The target is a bacterial DUF721 domain-containing protein.

Target sequence: MRSKNTIHIADLLKRVLGDRKFRQGVRKAEIALHWNEIVGPEIASRTRPVQLFRGRLIVECDHDVWRTELTFLKPEILKRIAEVEGEGAVKEIFLK

Starting minibinder sequence: NEDLRELRELLDRYRRALERGAEGVDEMKELFSRFMRNLKRIARKKGQPDSFPSIDAFEAYFLPIIDTPDGRVEAAEAMERILEALEEDARQ

Predicted starting complex, target first:
């Protein structure tokens, strides 16, 4: 009874932040904070998420060589994001 | 209940540091981070480790804005709202 009615802390935090602009910023920050876990340490050391807008995650690469490699890996990265953040959190990755 | 008392104590100390304005900023940031760490402990006890990314993101948003007068007040209000919700949940 009580455990089933227990507040979910992630939902509480989303509610406290309020409006859509904070929610979008929090989602990007969540992805960024867990980037190493989402993409693995090798990719994380070369990249950073810089913007999330309408399901598009813009990721900056340190070097053009890695941009080509990451393009190949986009489907796996999207799958891992969905595992951590839920289906539909990110629909596509744009590499800058 | 003991976890909630610790959160309340951290918030009370944060509010005392807030009264000192800019001179209290370093203490406010430390207390805010301790509040978040205790929130993770509560989440773990509730079986909600999937909340950790949200807790980390929350902290990453608020720590920088504590440098500003408006931001440090907003951080206090955010902690109060979290704590009030948790206290309400515990009474049920």
């Amino acid at each position: 009874m009580r455990s089933k009615n227990t507040i979910h802390i992630a939902d509480l935090l989303k509610r406290v932040l309020g409006d859509r602009k904070f929610r979008q910023g929090v989602r990007k920050a969540e992805i960024a904070l867990h980037w190493n876990e989402i993409v693995g340490p090798e990719i994380a050391s070369r990249t950073r998420p810089v913007q999330l807008f309408r399901g598009r995650l813009i990721v900056e690469c340190d070097h053009d060589v890695w941009r080509t490699e990451l393009t190949f890996l986009k489907p796996e990265i999207l799958k891992r994001i969905a595992e951590v953040e839920g289906e539909g959190a990110v629909k596509e990755i744009f590499l800058k | 209940n003991e976890d909630l008392r610790e959160l309340r104590e951290l918030l009370d100390r944060y509010r005392r540091a807030l009264e000192r304005g800019a001179e209290g900023v370093d203490e406010m940031k430390e207390l805010f981070s301790r509040f978040m760490r205790n929130l993770k402990r509560i989440a773990r006890k509730k079986g909600q480790p999937d909340s950790f990314p949200s807790i980390d993101a929350f902290e990453a948003y608020f720590l920088p804005i504590i440098d500003t007068p408006d931001g440090r007040v907003e951080a206090a209000e955010a902690m109060e709202r979290i704590l009030e919700a948790l206290e309400e949940d515990a009474r049920q």

All structures and outcomes here are computed predictions, not experimental measurements.

Step 1 applies Q48R/R81E to the starting binder, the initial parent sequence. Binder Gln48 hydrogen-bonds to the backbone of target Ile7 and Ile9 and touches His8, while binder Arg81 touches target Val16 and bonds to its backbone. These interface edits are predicted to disfavor binding. No reliable bound arrangement emerges, possibly because those backbone bonds anchor the binder, though neither edit can be blamed alone.

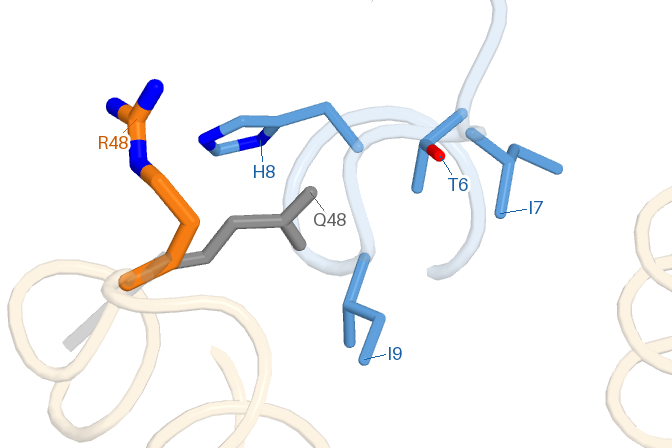
Q48R on the parent's pose near target Thr6 to Ile9, with the old side chain gray, the new one orange and target residues blue. Here and below, any dashes link polar atoms that lie close in one sampled model; some don't hold up in repeat predictions, and the text doesn't count them.

Step 2 is S51I/R81L. Binder Ser51 rests against target Ile9 and Ala10 and hydrogen-bonds to the Ala10 backbone; binder Arg81 holds target Val16. Swapping in this pair is expected to leave a weaker binder. Its placement is again uncertain. Neither new side chain can form hydrogen bonds, which may be the cause.

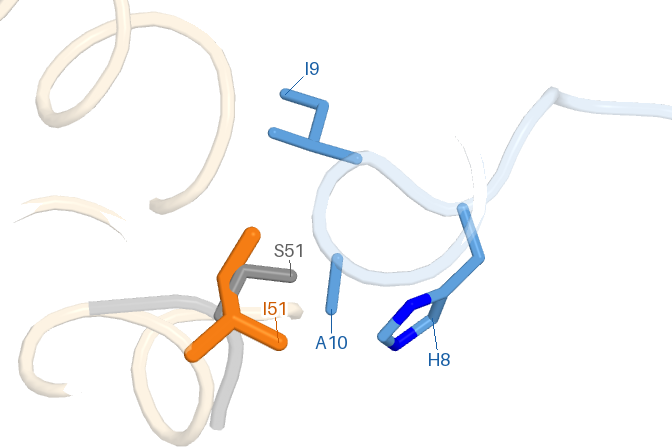
S51I on the parent's pose, beside target His8, Ile9 and Ala10.

Step 3 is E74M, in binder helix 4, where Glu74 has no stable contact with the target. The prediction is that binding is sharply up. Met74 lies against target Phe22, Gly25 and Val26, probably covering a nonpolar patch that suits a carboxylate poorly. The binder shifts, bringing its Tyr61 to target Val26 and Glu30 while giving up some contact with target Leu13 and Val16. E74M joins the parent sequence.

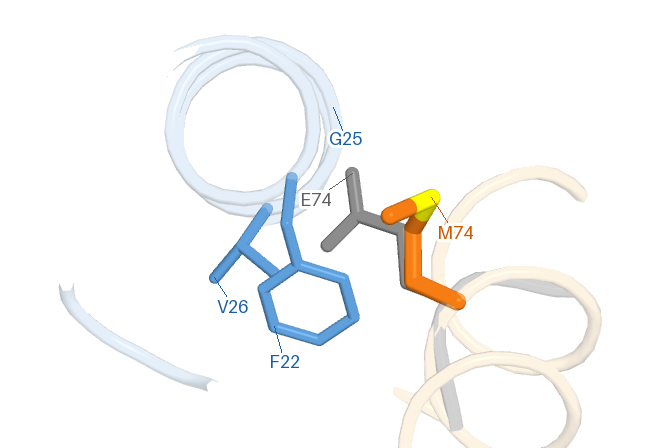
E74M with target Phe22, Gly25 and Val26, the old binder overlaid on the new pose.

Step 4 is T68L, in the binder loop between helices 3 and 4, where Thr68 touches target Leu33. With this edit in the binder, predicted affinity falls. Leu68 finds no lasting contact, suggesting that the longer side chain fits this loop position poorly.

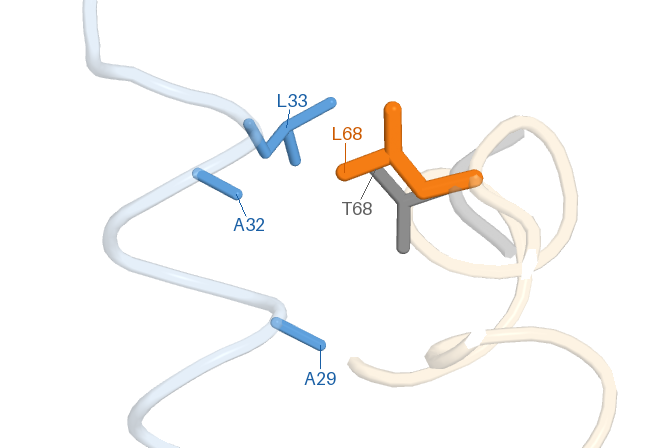
T68L near target Ala29, Ala32 and Leu33.

Step 5 is G71E, in binder helix 4, where Gly71 only grazes target Ala29. Should it be adopted, the target is expected to be held more weakly. Glu71 gains no stable partner, and the binder shifts: its Phe52 and Pro53 meet the target, while its Asp50 and Ser51 lose their hydrogen bonds. The parent's arrangement may lack room for a large charged group here.

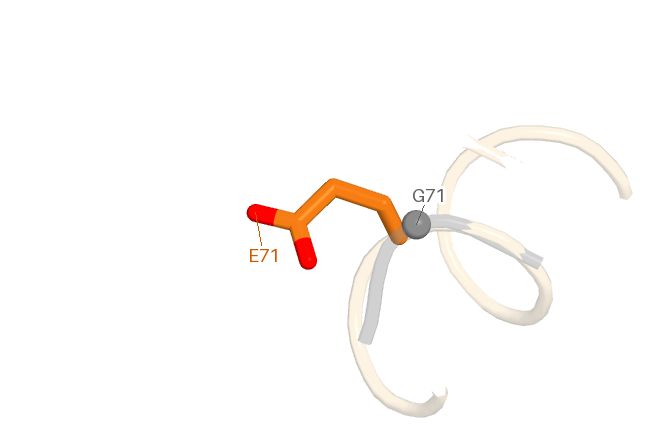
G71E, the old binder overlaid on the new pose, with no target residue close enough to draw.

Step 6 is Q48W/L86Q. Binder Gln48 bonds from its loop to the target backbone, and binder Leu86 in helix 4 touches target Leu12. In the model, the pair disfavors binding. Trp48 touches target Ile7 and Ile9 without hydrogen bonds, Gln86 hardly reaches target Leu12, and the binder shifts, losing the bonds from its Asp50 and Ser51. Lost polar anchoring, lost nonpolar packing or both could be responsible.

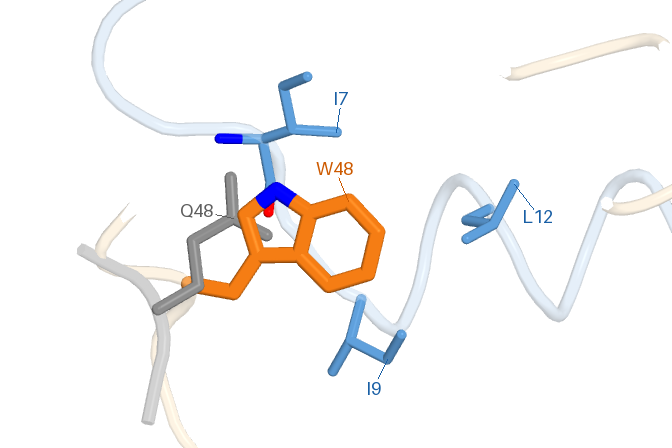
Q48W with target Ile7, Ile9 and Leu12, the old binder overlaid on the new pose.

Step 7 is E77K, in binder helix 4, where Glu77 leans on target Phe22. The swap is predicted to leave an about equally good binder. Lys77 makes no steady contact, and the binder shifts, trading its Asp50 and Ser51 hydrogen bonds for packing by its Phe52 and Pro53. A similar shift accompanies the losses in steps 5 and 6, so the contacts do not explain this result. The parent sequence stays.

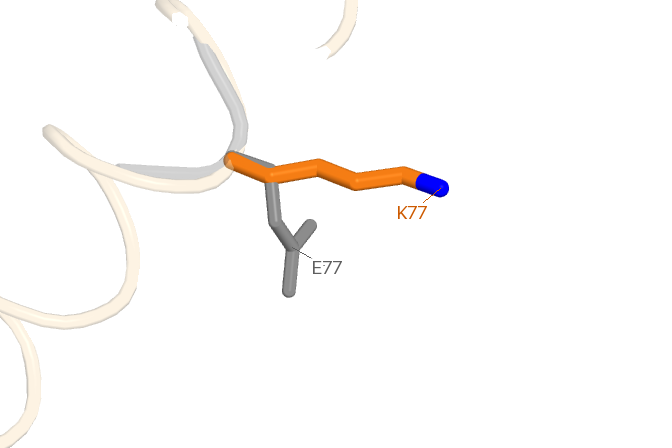
E77K, the old binder overlaid on the new pose, with no target residue close enough to draw.

Step 8 is D12E, in binder helix 1, where Asp12 does not engage the target. The computed call is that binding is flat. Glu12 keeps the charge and also stays out of the interface, which probably explains the result. The edit is not kept.

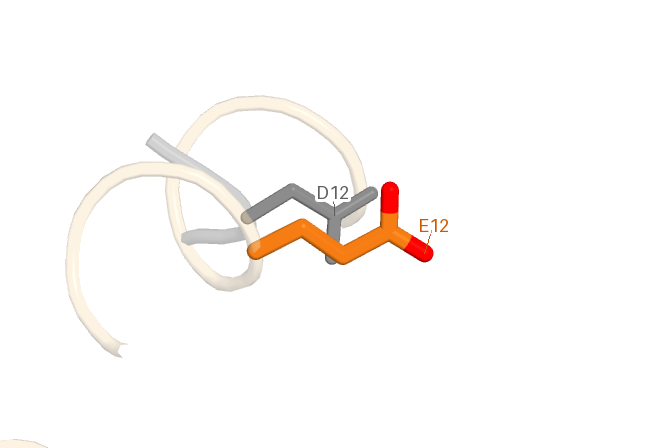
D12E, with no target residue close enough to draw.

Step 9 is F62L, in binder helix 3, where Phe62 contacts target Leu17, Phe22 and Val26. When leucine goes in, modelled affinity rises. Leu62 keeps target Phe22 and Val26, and binder Phe58, Ile65 and Thr68 gain target Val16, Val26 and Ala32, respectively. Binder Tyr61 releases target Glu30, and binder Met74 releases target Val26. The smaller side chain may let its neighbors settle closer. F62L is carried forward.

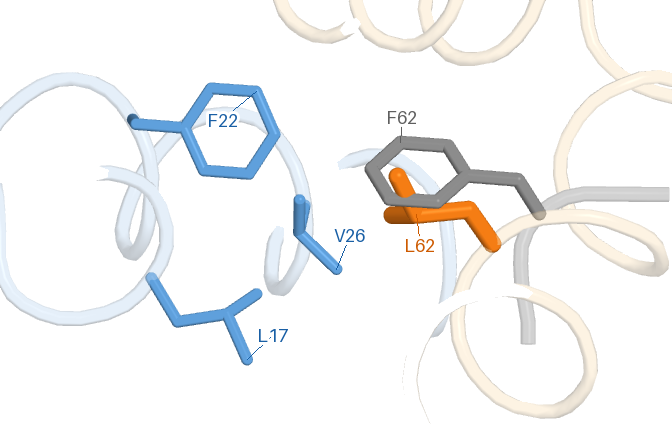
F62L with target Leu17, Phe22 and Val26.

Step 10 is S51F, replacing the helix 3 serine that bonds to the backbone of target Ala10. If it is adopted, the predicted hold on the target is weaker. Phe51 touches target His8, Ile9 and Ala10 but cannot make that bond, and binder Asp50 loses its own bond to target His8. The ring's bulk likely displaces neighboring contacts.

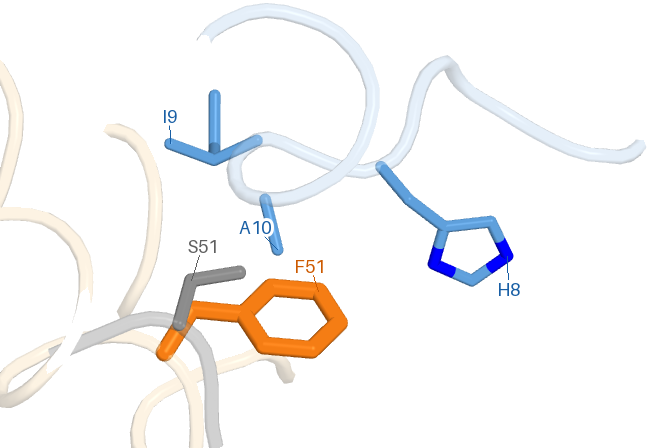
S51F with target His8, Ile9 and Ala10.

Step 11 tries S51L at the same binder serine, beside target Ile9 and Ala10. This edit is computed to disfavor binding. Leu51 touches the same residues as Phe51, the same hydrogen bonds disappear, and binder Ile55 loses target Leu13. The site appears to need a small hydrogen-bonding side chain more than extra nonpolar surface.

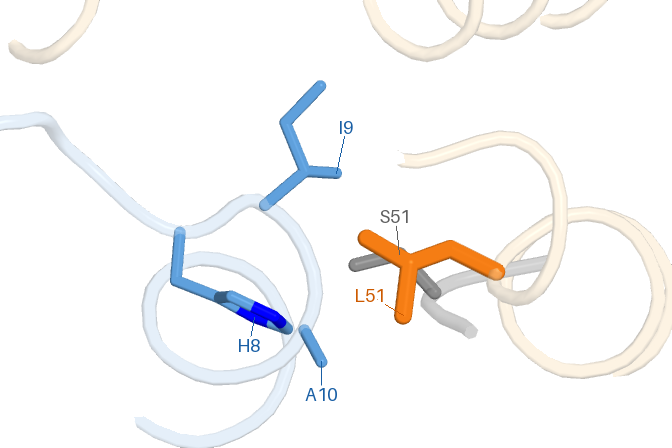
S51L with target His8, Ile9 and Ala10.

Step 12 is I65F, in binder helix 3, where Ile65 sits against target Val26, Ala29 and Glu30. Swapping in phenylalanine gives a weaker predicted binder. Phe65 keeps those partners and adds target Leu33; other packing is gained too, although binder Arg81 stops resting on target Val16. The contacts do not clearly account for the decline.

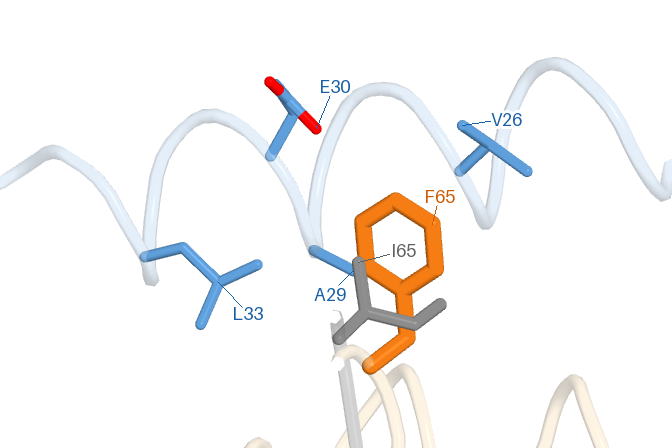
I65F with target Val26, Ala29, Glu30 and Leu33.

Step 13 is K46N/T68V. Binder Lys46 in helix 2 touches target Thr6, and binder Thr68 touches target Ala32 and Leu33. For this pair, predicted binding is up. Asn46 retains target Thr6, Val68 meets target Ala29 and Leu33, and binder Ile42, Met74 and Glu77 gain contacts. Valine keeps threonine's compact branched shape without the hydroxyl, which may suit this nonpolar patch, but neither edit is tested alone. Both enter the parent sequence.

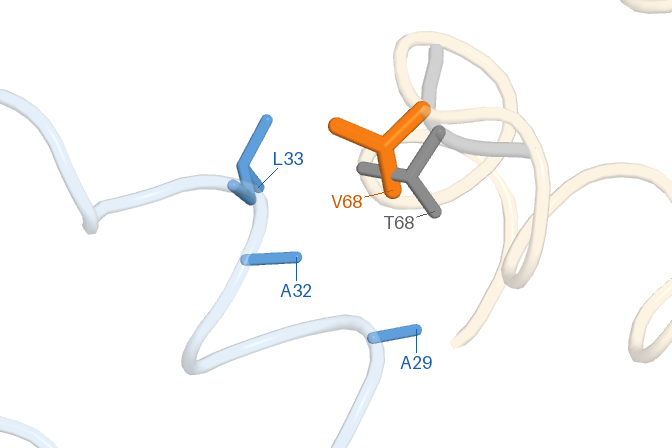
T68V with target Ala29, Ala32 and Leu33.

Step 14 is E88A, in binder helix 4, where Glu88 has no regular target partner. With alanine in place, predicted affinity holds. Ala88 has no partner either, so the position seems to matter little to the interface. The parent sequence is unchanged.

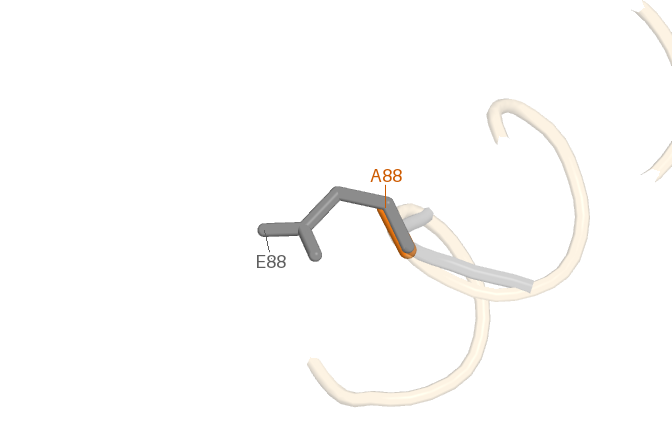
E88A, with no target residue close enough to draw.

Step 15 is Y61R/D89L. Binder Tyr61 in helix 3 touches target Leu17 and Val26; binder Asp89 in helix 4 touches target Thr6 and Ile7 and bonds to the Ile7 backbone. Should both be adopted, the target is expected to be held about equally tightly. Arg61 loses target Leu17 and forms a salt bridge with target Glu30, but lies near the like-charged target Arg27. Leu89 keeps the packing without the bond. Gains and losses may cancel, and neither edit is kept.

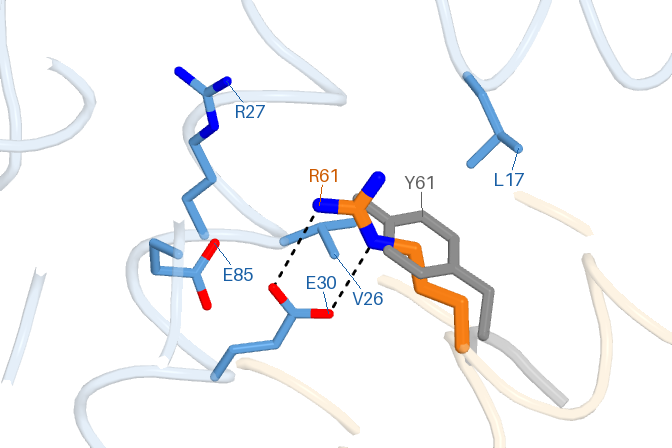
Y61R with target Leu17, Val26, Arg27, Glu30 and Glu85.

Step 16 is V68L/L86M. Binder Val68 contacts target Ala29 and Leu33, and binder Leu86 contacts target Leu12. Together the edits are predicted to strongly disfavor binding. Both new residues keep those partners and Leu68 adds target Ala32, yet binder Leu39 loses target Ile9, and binder Glu77 and Arg81 lose target Phe22. Longer side chains may disturb the wider fit. This agrees with step 4, though L86M may contribute.

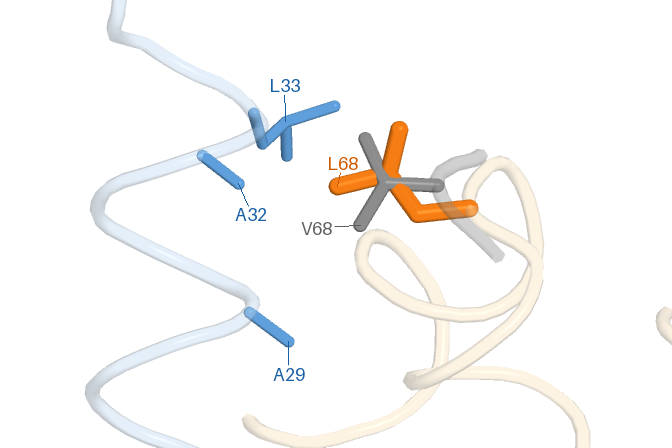
V68L with target Ala29, Ala32 and Leu33.

Step 17 is M74G, at the binder methionine covering target Phe22, Gly25 and Val26. Swapping in glycine leaves a weaker binder in the model. Gly74 scarcely reaches target Phe22, which binder Glu77 and Arg81 also lose. This supports the inference that the benefit in step 3 comes at least partly from methionine's packing.

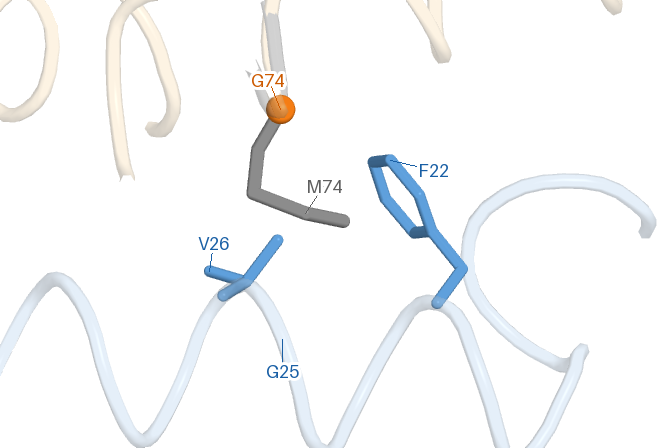
M74G with target Phe22, Gly25 and Val26.

Step 18 is D50E, in binder helix 3, where Asp50 hydrogen-bonds to target His8. Here computed binding is essentially level. Glu50 makes the same bond, so either length of acidic side chain seems to serve. The parent sequence keeps Asp50.

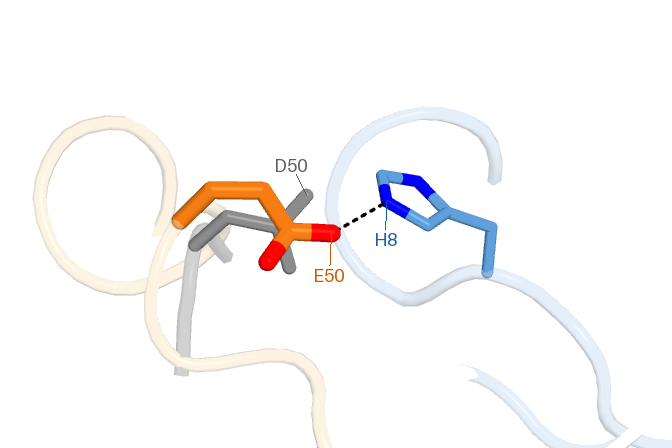
D50E with target His8.

Step 19 is L39D/Q92D. Binder Leu39 in helix 2 rests on target Ile9, and the binder's terminal Gln92 just brushes target Arg2. When both edits go in, predicted affinity falls steeply. No dependable complex emerges to show new contacts. A charge in the nonpolar packing around target Ile9 is a plausible cause, although the edits are not separated.

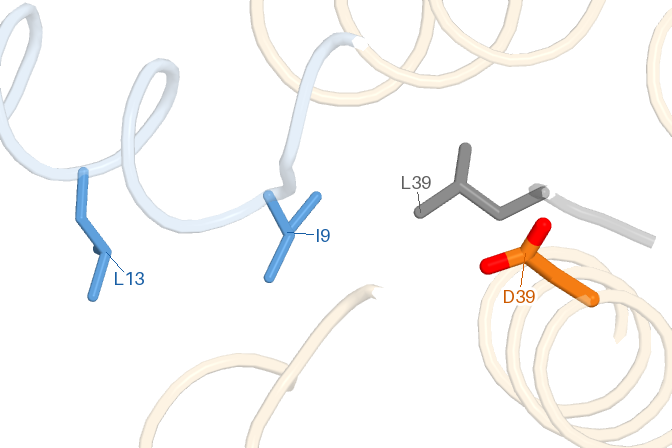
L39D on the parent's pose, near target Ile9 and Leu13.

The best design carries K46N/F62L/T68V/E74M and is predicted to bind far better than the starting binder, with a confidently modelled interface.

Final sequence: NEDLRELRELLDRYRRALERGAEGVDEMKELFSRFMRNLKRIARKNGQPDSFPSIDAFEAYLLPIIDVPDGRVMAAEAMERILEALEEDARQ

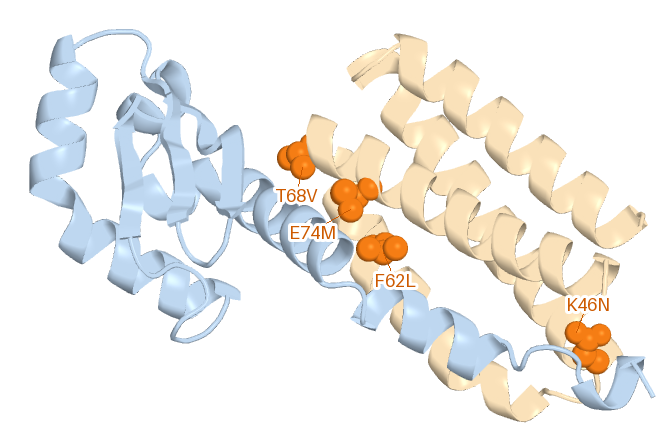
The final complex, with the target pale blue, the binder pale orange and the K46N/F62L/T68V/E74M side chains as orange spheres.

For this target, the predictions favor a broad nonpolar face held by polar anchors. Binder Leu39, Ile42, Ile55, Phe58, Ile82 and Leu86 cover target Ile9, Leu12, Leu13, Val16 and Leu17. Around target Phe22 and Val26, the preferred binder residues are a long nonpolar methionine at 74 and aliphatic rather than aromatic side chains at 62 and 65. Near target Leu33, a compact branched residue appears to suit binder position 68, with valine tested only alongside Asn46.

The favored polar residues on the binder are Gln48 and a small Ser51 for bonding to the target backbone, either acid at 50 for target His8, and Arg81, which ends up salt-bridged to target Asp19. The evidence for binder positions 39, 48, 81 and 86 comes only from paired edits. In the binder, the predictions argue against bulky nonpolar residues at 51, leucine at 68, glutamate at 71, glycine at 74 and, probably, a negative charge at 39.